# Tuning an antibody against a lipocalin-like protein

The target is a lipocalin-like domain-containing protein from Caldilineaceae. Its binding site consists mostly of loops, with a few strand residues, and the binder is an antibody Fv.

Target sequence: MQIQPIVGAWHVAIKIEGNAKGFDAIYTFYADGNFLDVNSLREANPGVWSETEDTYIATFWGFGFDMQGQTNAKAKVRLAIKMEDADHFTANGRTDVYDLAGRLIEHEFSGPVTLEGVRAKVESPLLDATS

Starting antibody: VH: EVQLQESGPSLVKPSQTLSLTCSVTGDASRIYAWSWIRKFPGNKLEYMGYIFPEDKTFYHPSLKSRISITRDTSKNQHYLQLSSVTTEDTATYYCANDFLDYWGEGTLVTVSA VL: DIVLTQSPATLSVTPGDSVSLSCRASQSVRRRLHWYQQKSHESPRLLIKYASQRASGIPSRFSGSGSGTDFTLSINSVETEDFGMYFCQQSRSDPETFGGGTKLEIK

Predicted structure:
Amino acid sequence: MQIQPIVGAWHVAIKIEGNAKGFDAIYTFYADGNFLDVNSLREANPGVWSETEDTYIATFWGFGFDMQGQTNAKAKVRLAIKMEDADHFTANGRTDVYDLAGRLIEHEFSGPVTLEGVRAKVESPLLDATS
Amino acid sequence: EVQLQESGPSLVKPSQTLSLTCSVTGDASRIYAWSWIRKFPGNKLEYMGYIFPEDKTFYHPSLKSRISITRDTSKNQHYLQLSSVTTEDTATYYCANDFLDYWGEGTLVTVSA
Amino acid sequence: DIVLTQSPATLSVTPGDSVSLSCRASQSVRRRLHWYQQKSHESPRLLIKYASQRASGIPSRFSGSGSGTDFTLSINSVETEDFGMYFCQQSRSDPETFGGGTKLEIK
């Protein structure tokens, strides 16, 4: 099986349409079709991805918590992803948020989203600074 | 549970810089952004701006040349500075969280010669 | 900036009356419209978030409706503690903005 170009780790900036209250994430696309989002909201959201004709799609899920740390919501994120080049992608998608009864609710991060991703690369530590 | 408290001078002279501190107590681990709002005489509210992770900020365009919002996470404090004040900056100033469901008590600042 | 226009500016009622307060946005805010109550000498208190979701601890006599540009806060059977100022606020687009308020006062 060929390794798909999307496979790897990515630094991602997420924007909610209309304001500056976006956030950052690290996405990992695994060769087996699994996906992980670790983001600056201290969330870890597993999911899956697949190749379509000329794009990639991803679906992933997370839990929301109240101020006491109790689960009060579940989110589903769906993305359509376009590689711009080997090290850059853009994506459009939406976040849907549900209460624990499964009803769709509005949330500060729900609705349309846009993303920009830059491939994460291995970096050498600085070892020669002391000589 | 989460409590916010504004502190700073209640009287500032025109052309000076207004400086306020918001002190946060209680468990704020789920709050990622902090806001400043002011209420003018006549009950007009203005969302002045907010600070969020990595010290990113948004400022109301009408204030952008005069406003600075900063924070010190080690002290659980965030700060408002508004330079070159005039009497039109007389207002009650509030700090609040990102979704405006926790508000400080507010502090009246009067700008007067 | 998205302008929120509240009407009426003042609403005089007797306790027990039911009332509706209007908020109109100059462009769509979808459902990112929130309602606050502010009594004299107090900080604003969130009543309704996202057009229709009551905040924690808010009595069921408060309800909200609307989407897009037209929004309504309803108070079913006003109680004496409900008198004060009511503001709408949008969080759809920066800068986030407030309406001019409706004063609910005793007749």

Numbering runs sequentially along each chain, and residues without a heavy-chain or light-chain label belong to the target. The site includes the stretch from Glu17 to Asp24, a patch around Leu41, a loop carrying Met67, and the acidic segment from Ile105 to Ser110.

All structures and outcomes here are computed predictions, and no binding has been measured. Each step mutates the template, the best design so far, and is compared with it.

## Step 1

Changing heavy-chain phenylalanine 99 to asparagine, in CDR-H3, is predicted to strengthen binding greatly. The ring lies against target Glu108 and Phe109, whereas the amide only grazes Glu108, and heavy-chain Phe52 gains contact with Lys21. A small polar group may suit this acidic neighbour better than a bulky hydrophobic one. This design becomes the template.

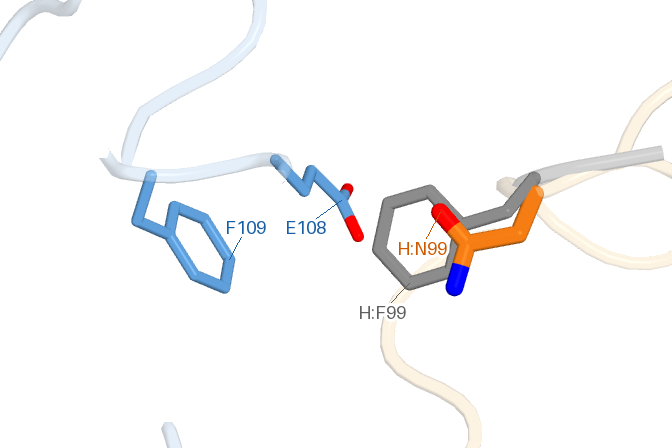
Heavy-chain phenylalanine 99 to asparagine beside Glu108 and Phe109, with the old side chain gray, the new one orange and target residues blue. Dashes in these pictures mark polar contacts in a single prediction; a bond that most other predictions lack is treated as absent in the text.

## Step 2

With heavy-chain serine 29 to threonine, light-chain arginine 31 to lysine and light-chain serine 93 to lysine, predicted affinity falls sharply. Heavy-chain Thr29 gains a backbone hydrogen bond to Arg42, light-chain 31 still meets Glu106, and light-chain 93 remains peripheral. These contacts do not explain the loss. The template stays.

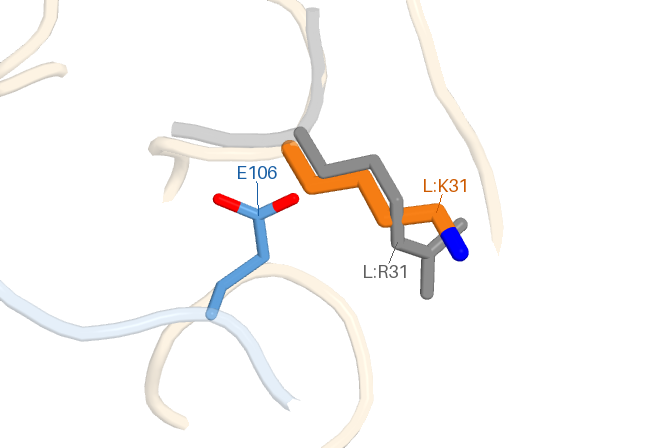
Light-chain arginine 31 to lysine beside target Glu106.

## Step 3

Heavy-chain proline 53 to valine, with light-chain serine 93 to lysine, gives a better predicted binder. The CDR-H2 proline hardly reaches Leu41, but valine nestles against it, and heavy-chain Phe52 picks up Phe109. The lysine only brushes Gly18. Improved hydrophobic packing is a plausible cause, though neither mutation is isolated. Both enter the template.

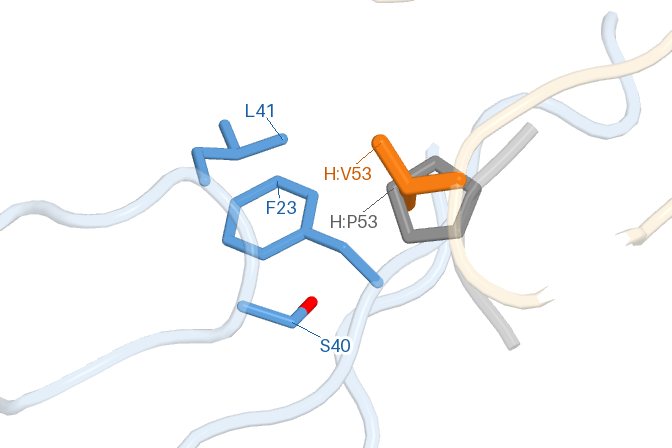
Heavy-chain proline 53 to valine near target Phe23, Ser40 and Leu41.

## Step 4

Together, heavy-chain phenylalanine 52 to tyrosine, heavy-chain threonine 57 to phenylalanine and light-chain arginine 32 to glycine are predicted to be severely damaging. No reliable complex emerges. Glycine cannot supply the arginine's hydrogen bonds to the backbone of His107, Glu108 and Ser110, and the added heavy-chain bulk may crowd Ala20 and Lys21. The template is unchanged.

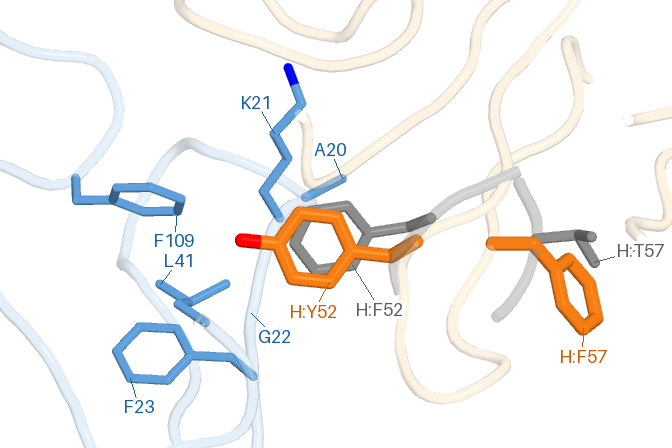
Heavy-chain phenylalanine 52 to tyrosine and threonine 57 to phenylalanine near target Ala20, Lys21 and Phe109.

## Step 5

The variant with heavy-chain phenylalanine 52 to tryptophan and light-chain glutamine 53 to lysine is predicted to bind far more weakly. Its placement is uncertain. In the template, the phenylalanine contacts Lys21 and Phe109, where a larger ring may not fit, and the glutamine hydrogen-bonds to the Glu106 backbone. Neither mutation is kept.

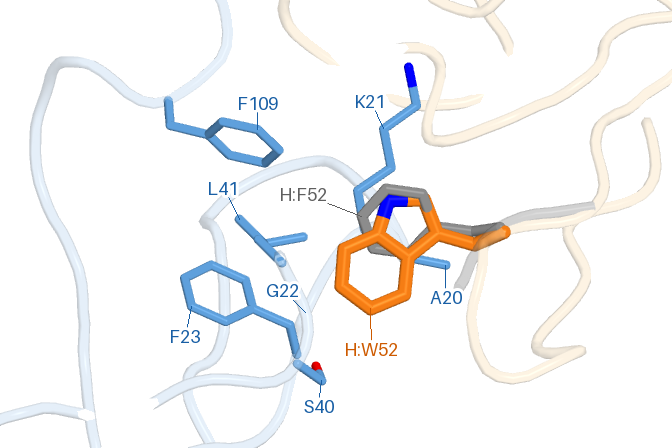
Heavy-chain phenylalanine 52 to tryptophan, overlaid on the template's pose near target Lys21 and Phe109.

## Step 6

On its own, light-chain arginine 31 to lysine is predicted to be tolerated, with essentially no change. Either positive side chain lies against acidic Glu106 from CDR-L1. Since the template already carries light-chain Lys93, suspicion for step 2 shifts toward heavy-chain Thr29, although that is only an inference. The template keeps its arginine.

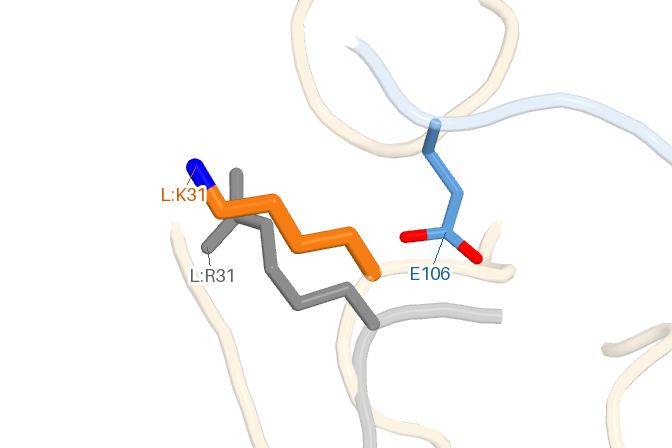
Light-chain arginine 31 to lysine next to target Glu106.

## Step 7

Combining heavy-chain tyrosine 32 to phenylalanine, heavy-chain glutamate 54 to aspartate and light-chain arginine 32 to leucine makes a much poorer predicted binder. It has no dependable orientation. The conservative heavy-chain changes affect contacts with Leu41, Phe109 and Asp24, while leucine, like glycine, cannot replace the arginine's hydrogen bonds. That shared loss may matter most. The template stands.

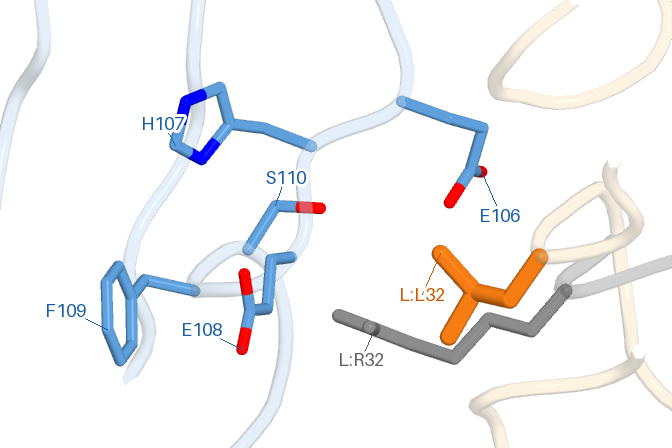
Light-chain arginine 32 to leucine beside target His107, Glu108 and Ser110.

## Step 8

Heavy-chain tyrosine 50 to phenylalanine, light-chain arginine 32 to tyrosine and light-chain tyrosine 50 to leucine are predicted to weaken binding greatly. The model cannot settle on a complex. All the replaced side chains hydrogen-bond to target backbone, at Ala20 or between His107 and Ser110, so blame cannot be assigned. None is carried forward.

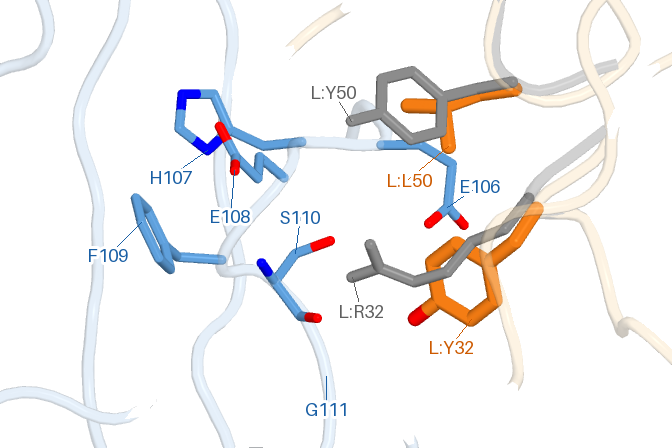
Light-chain arginine 32 to tyrosine and tyrosine 50 to leucine, overlaid on the template's pose along target Glu106 to Ser110.

## Step 9

Predicted affinity falls with heavy-chain asparagine 99 to phenylalanine and light-chain lysine 93 to valine. The restored ring presses against Glu108, while the valine, like the lysine, only skims Gly18. This agrees with step 1: more contact need not help when it puts a hydrophobic ring against a charge. The template is retained.

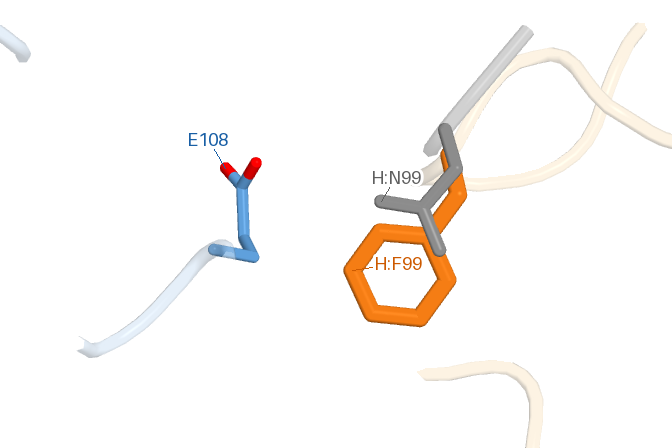
Heavy-chain asparagine 99 to phenylalanine beside target Glu108.

## Step 10

Heavy-chain tyrosine 50 to glycine is predicted to be damaging. This CDR-H2 tyrosine hydrogen-bonds to the Ala20 backbone and rests against Ala20 and Lys21, and glycine does neither. The salt bridge from light-chain Glu96 to Lys21 also disappears, suggesting that the ring helps position the target loop. The tyrosine stays.

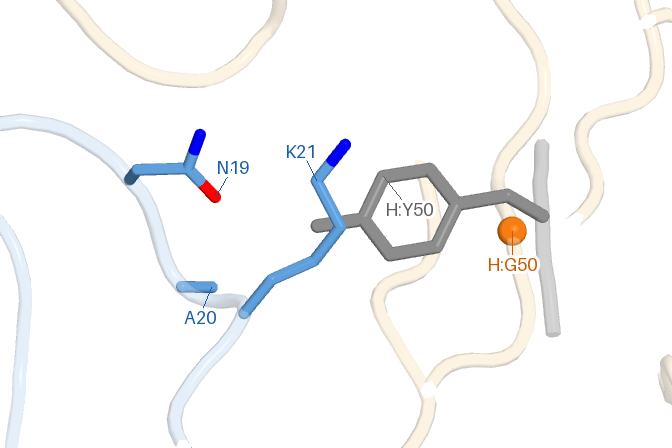
Heavy-chain tyrosine 50 to glycine near target Asn19, Ala20 and Lys21.

## Step 11

With heavy-chain aspartate 98 to asparagine, light-chain arginine 31 to lysine and light-chain tyrosine 50 to phenylalanine, the antibody is predicted to bind more tightly. Asparagine removes a negative charge close to Glu108. The CDR-L2 phenylalanine gives up a hydrogen bond to that residue's backbone but lies along Glu106, His107 and Glu108. The lysine makes little difference alone, so charge relief or ring packing probably accounts for the gain. All three join the template.

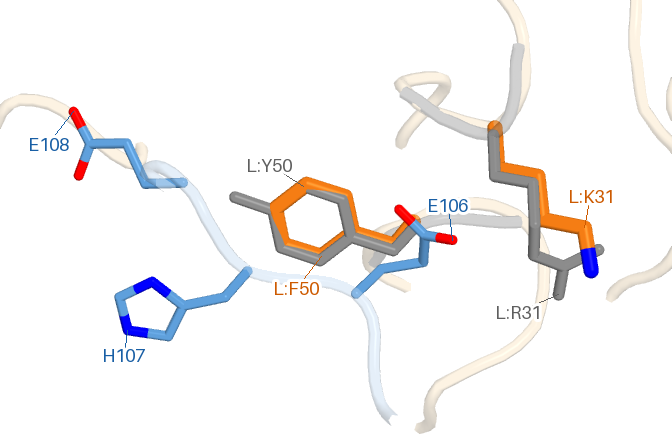
Light-chain tyrosine 50 to phenylalanine and arginine 31 to lysine beside target Glu106, His107 and Glu108.

## Step 12

Heavy-chain tyrosine 102 to lysine leaves predicted affinity about level. The CDR-H3 tyrosine touches Met67, while lysine finds no lasting partner. That contact seems dispensable, perhaps because heavy-chain Arg30 and Ile31 also cover the methionine. The template does not change.

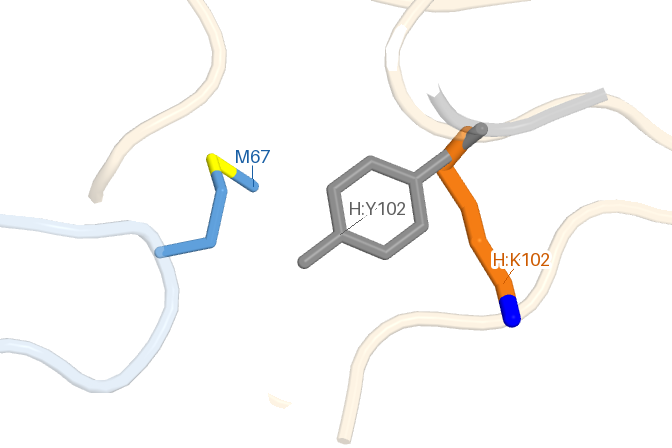
Heavy-chain tyrosine 102 to lysine near target Met67.

## Step 13

Pairing heavy-chain tyrosine 50 to aspartate with light-chain phenylalanine 50 to valine makes predicted affinity plunge. No trustworthy binding mode remains. Each mutation removes a ring, one from Ala20 and Lys21 and the other from Glu106 to Glu108, and the short replacements probably cannot cover those surfaces. Both are discarded.

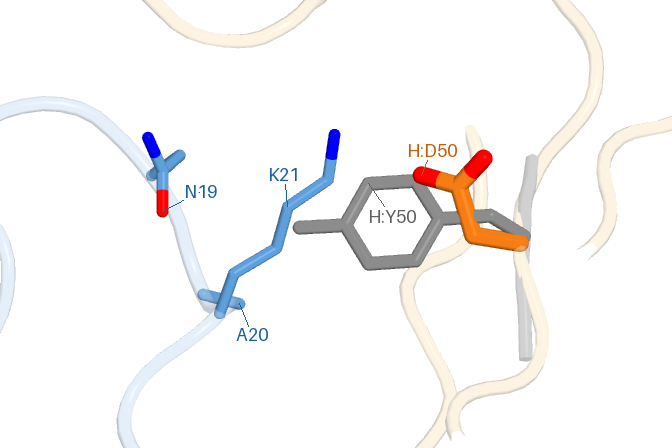
Heavy-chain tyrosine 50 to aspartate, overlaid on the template's pose near target Asn19, Ala20 and Lys21.

## Step 14

Heavy-chain serine 29 to tryptophan, heavy-chain arginine 30 to valine and light-chain lysine 93 to serine yield a poorer predicted binder. In CDR-H1, tryptophan loses the backbone hydrogen bond that serine now makes to Arg42. Valine keeps Met67 but loses Phe65 and the hydrogen bond to the Asp66 backbone, presumably for lack of reach and a donor. Light-chain 93 stays marginal. The template holds.

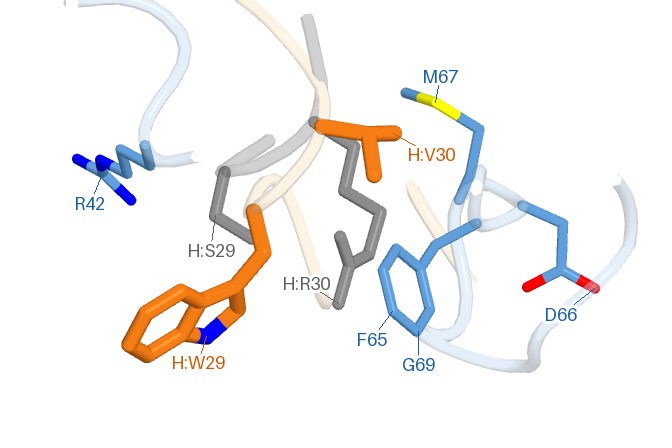
Heavy-chain arginine 30 to valine and serine 29 to tryptophan near target Arg42, Phe65, Asp66 and Met67.

## Step 15

Heavy-chain isoleucine 31 to leucine, tyrosine 50 to lysine and tyrosine 102 to tryptophan are together predicted to weaken binding. Leucine preserves contact with Met67, which tryptophan scarcely reaches. Lysine bonds to the Gly18 backbone instead of covering Ala20 and Lys21, and heavy-chain Phe52 slips off Lys21 and Phe109. Losing the ring at heavy-chain 50 is the likeliest cause. The template remains.

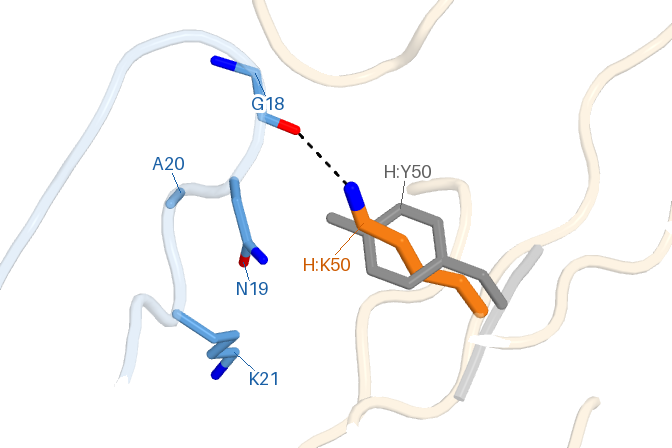
Heavy-chain tyrosine 50 to lysine beside target Gly18, Ala20 and Lys21.

## Step 16

After heavy-chain arginine 30 to glutamine and light-chain lysine 93 to aspartate, the design is predicted to bind more weakly. Like valine, glutamine retains Met67 but loses Phe65 and Asp66, suggesting that arginine's length matters. The aspartate hardly meets Gly18, though its charge could contribute. Neither is adopted.

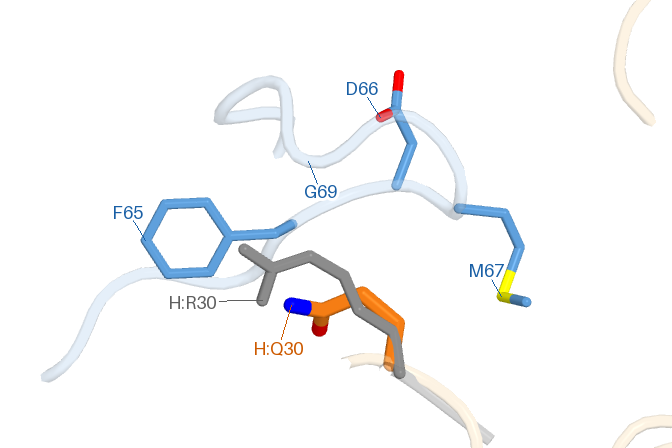
Heavy-chain arginine 30 to glutamine near target Phe65, Asp66 and Met67.

## What this target wants

The best design comes from step 11 and is a far better predicted binder than the start, with a confidently modelled interface. It carries heavy-chain Val53, Asn98 and Asn99, and light-chain Lys31, Phe50 and Lys93.

Final antibody: VH: EVQLQESGPSLVKPSQTLSLTCSVTGDASRIYAWSWIRKFPGNKLEYMGYIFVEDKTFYHPSLKSRISITRDTSKNQHYLQLSSVTTEDTATYYCANNNLDYWGEGTLVTVSA VL: DIVLTQSPATLSVTPGDSVSLSCRASQSVRKRLHWYQQKSHESPRLLIKFASQRASGIPSRFSGSGSGTDFTLSINSVETEDFGMYFCQQSRKDPETFGGGTKLEIK

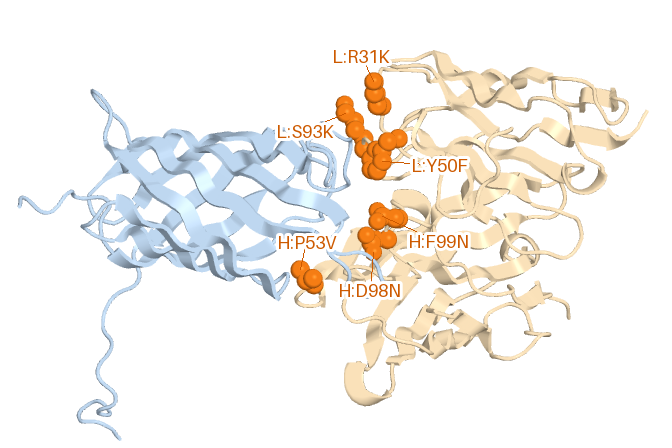
The final complex, with the target pale blue, the antibody pale orange and side chains that differ from the start as orange spheres.

Along the target's acidic segment, the predictions favor neutral polar residues at heavy-chain 98 and 99, where Asn99 finally hydrogen-bonds to Glu108. They also favor an aromatic ring at light-chain 50 and arginine at light-chain 32 to bond with the target backbone. Either arginine or lysine serves at light-chain 31.

Elsewhere, they favor heavy-chain Tyr50 against Ala20 and Lys21, heavy-chain Phe52 and Val53 against Phe109 and Leu41, and heavy-chain Arg30 reaching Phe65 and Asp66. Salt bridges from heavy-chain Lys56 to Asp24, light-chain Arg92 to Glu17 and light-chain Glu96 to Lys21 complete the interface, though their importance is untested.

The clearest things to avoid are phenylalanine at heavy-chain 99 and removal of the heavy-chain Tyr50 side chain. Evidence from combined mutations also argues against negative charge at heavy-chain 98, larger residues at heavy-chain 29 or 52, a non-aromatic light-chain 50, and replacing heavy-chain Arg30 or light-chain Arg32.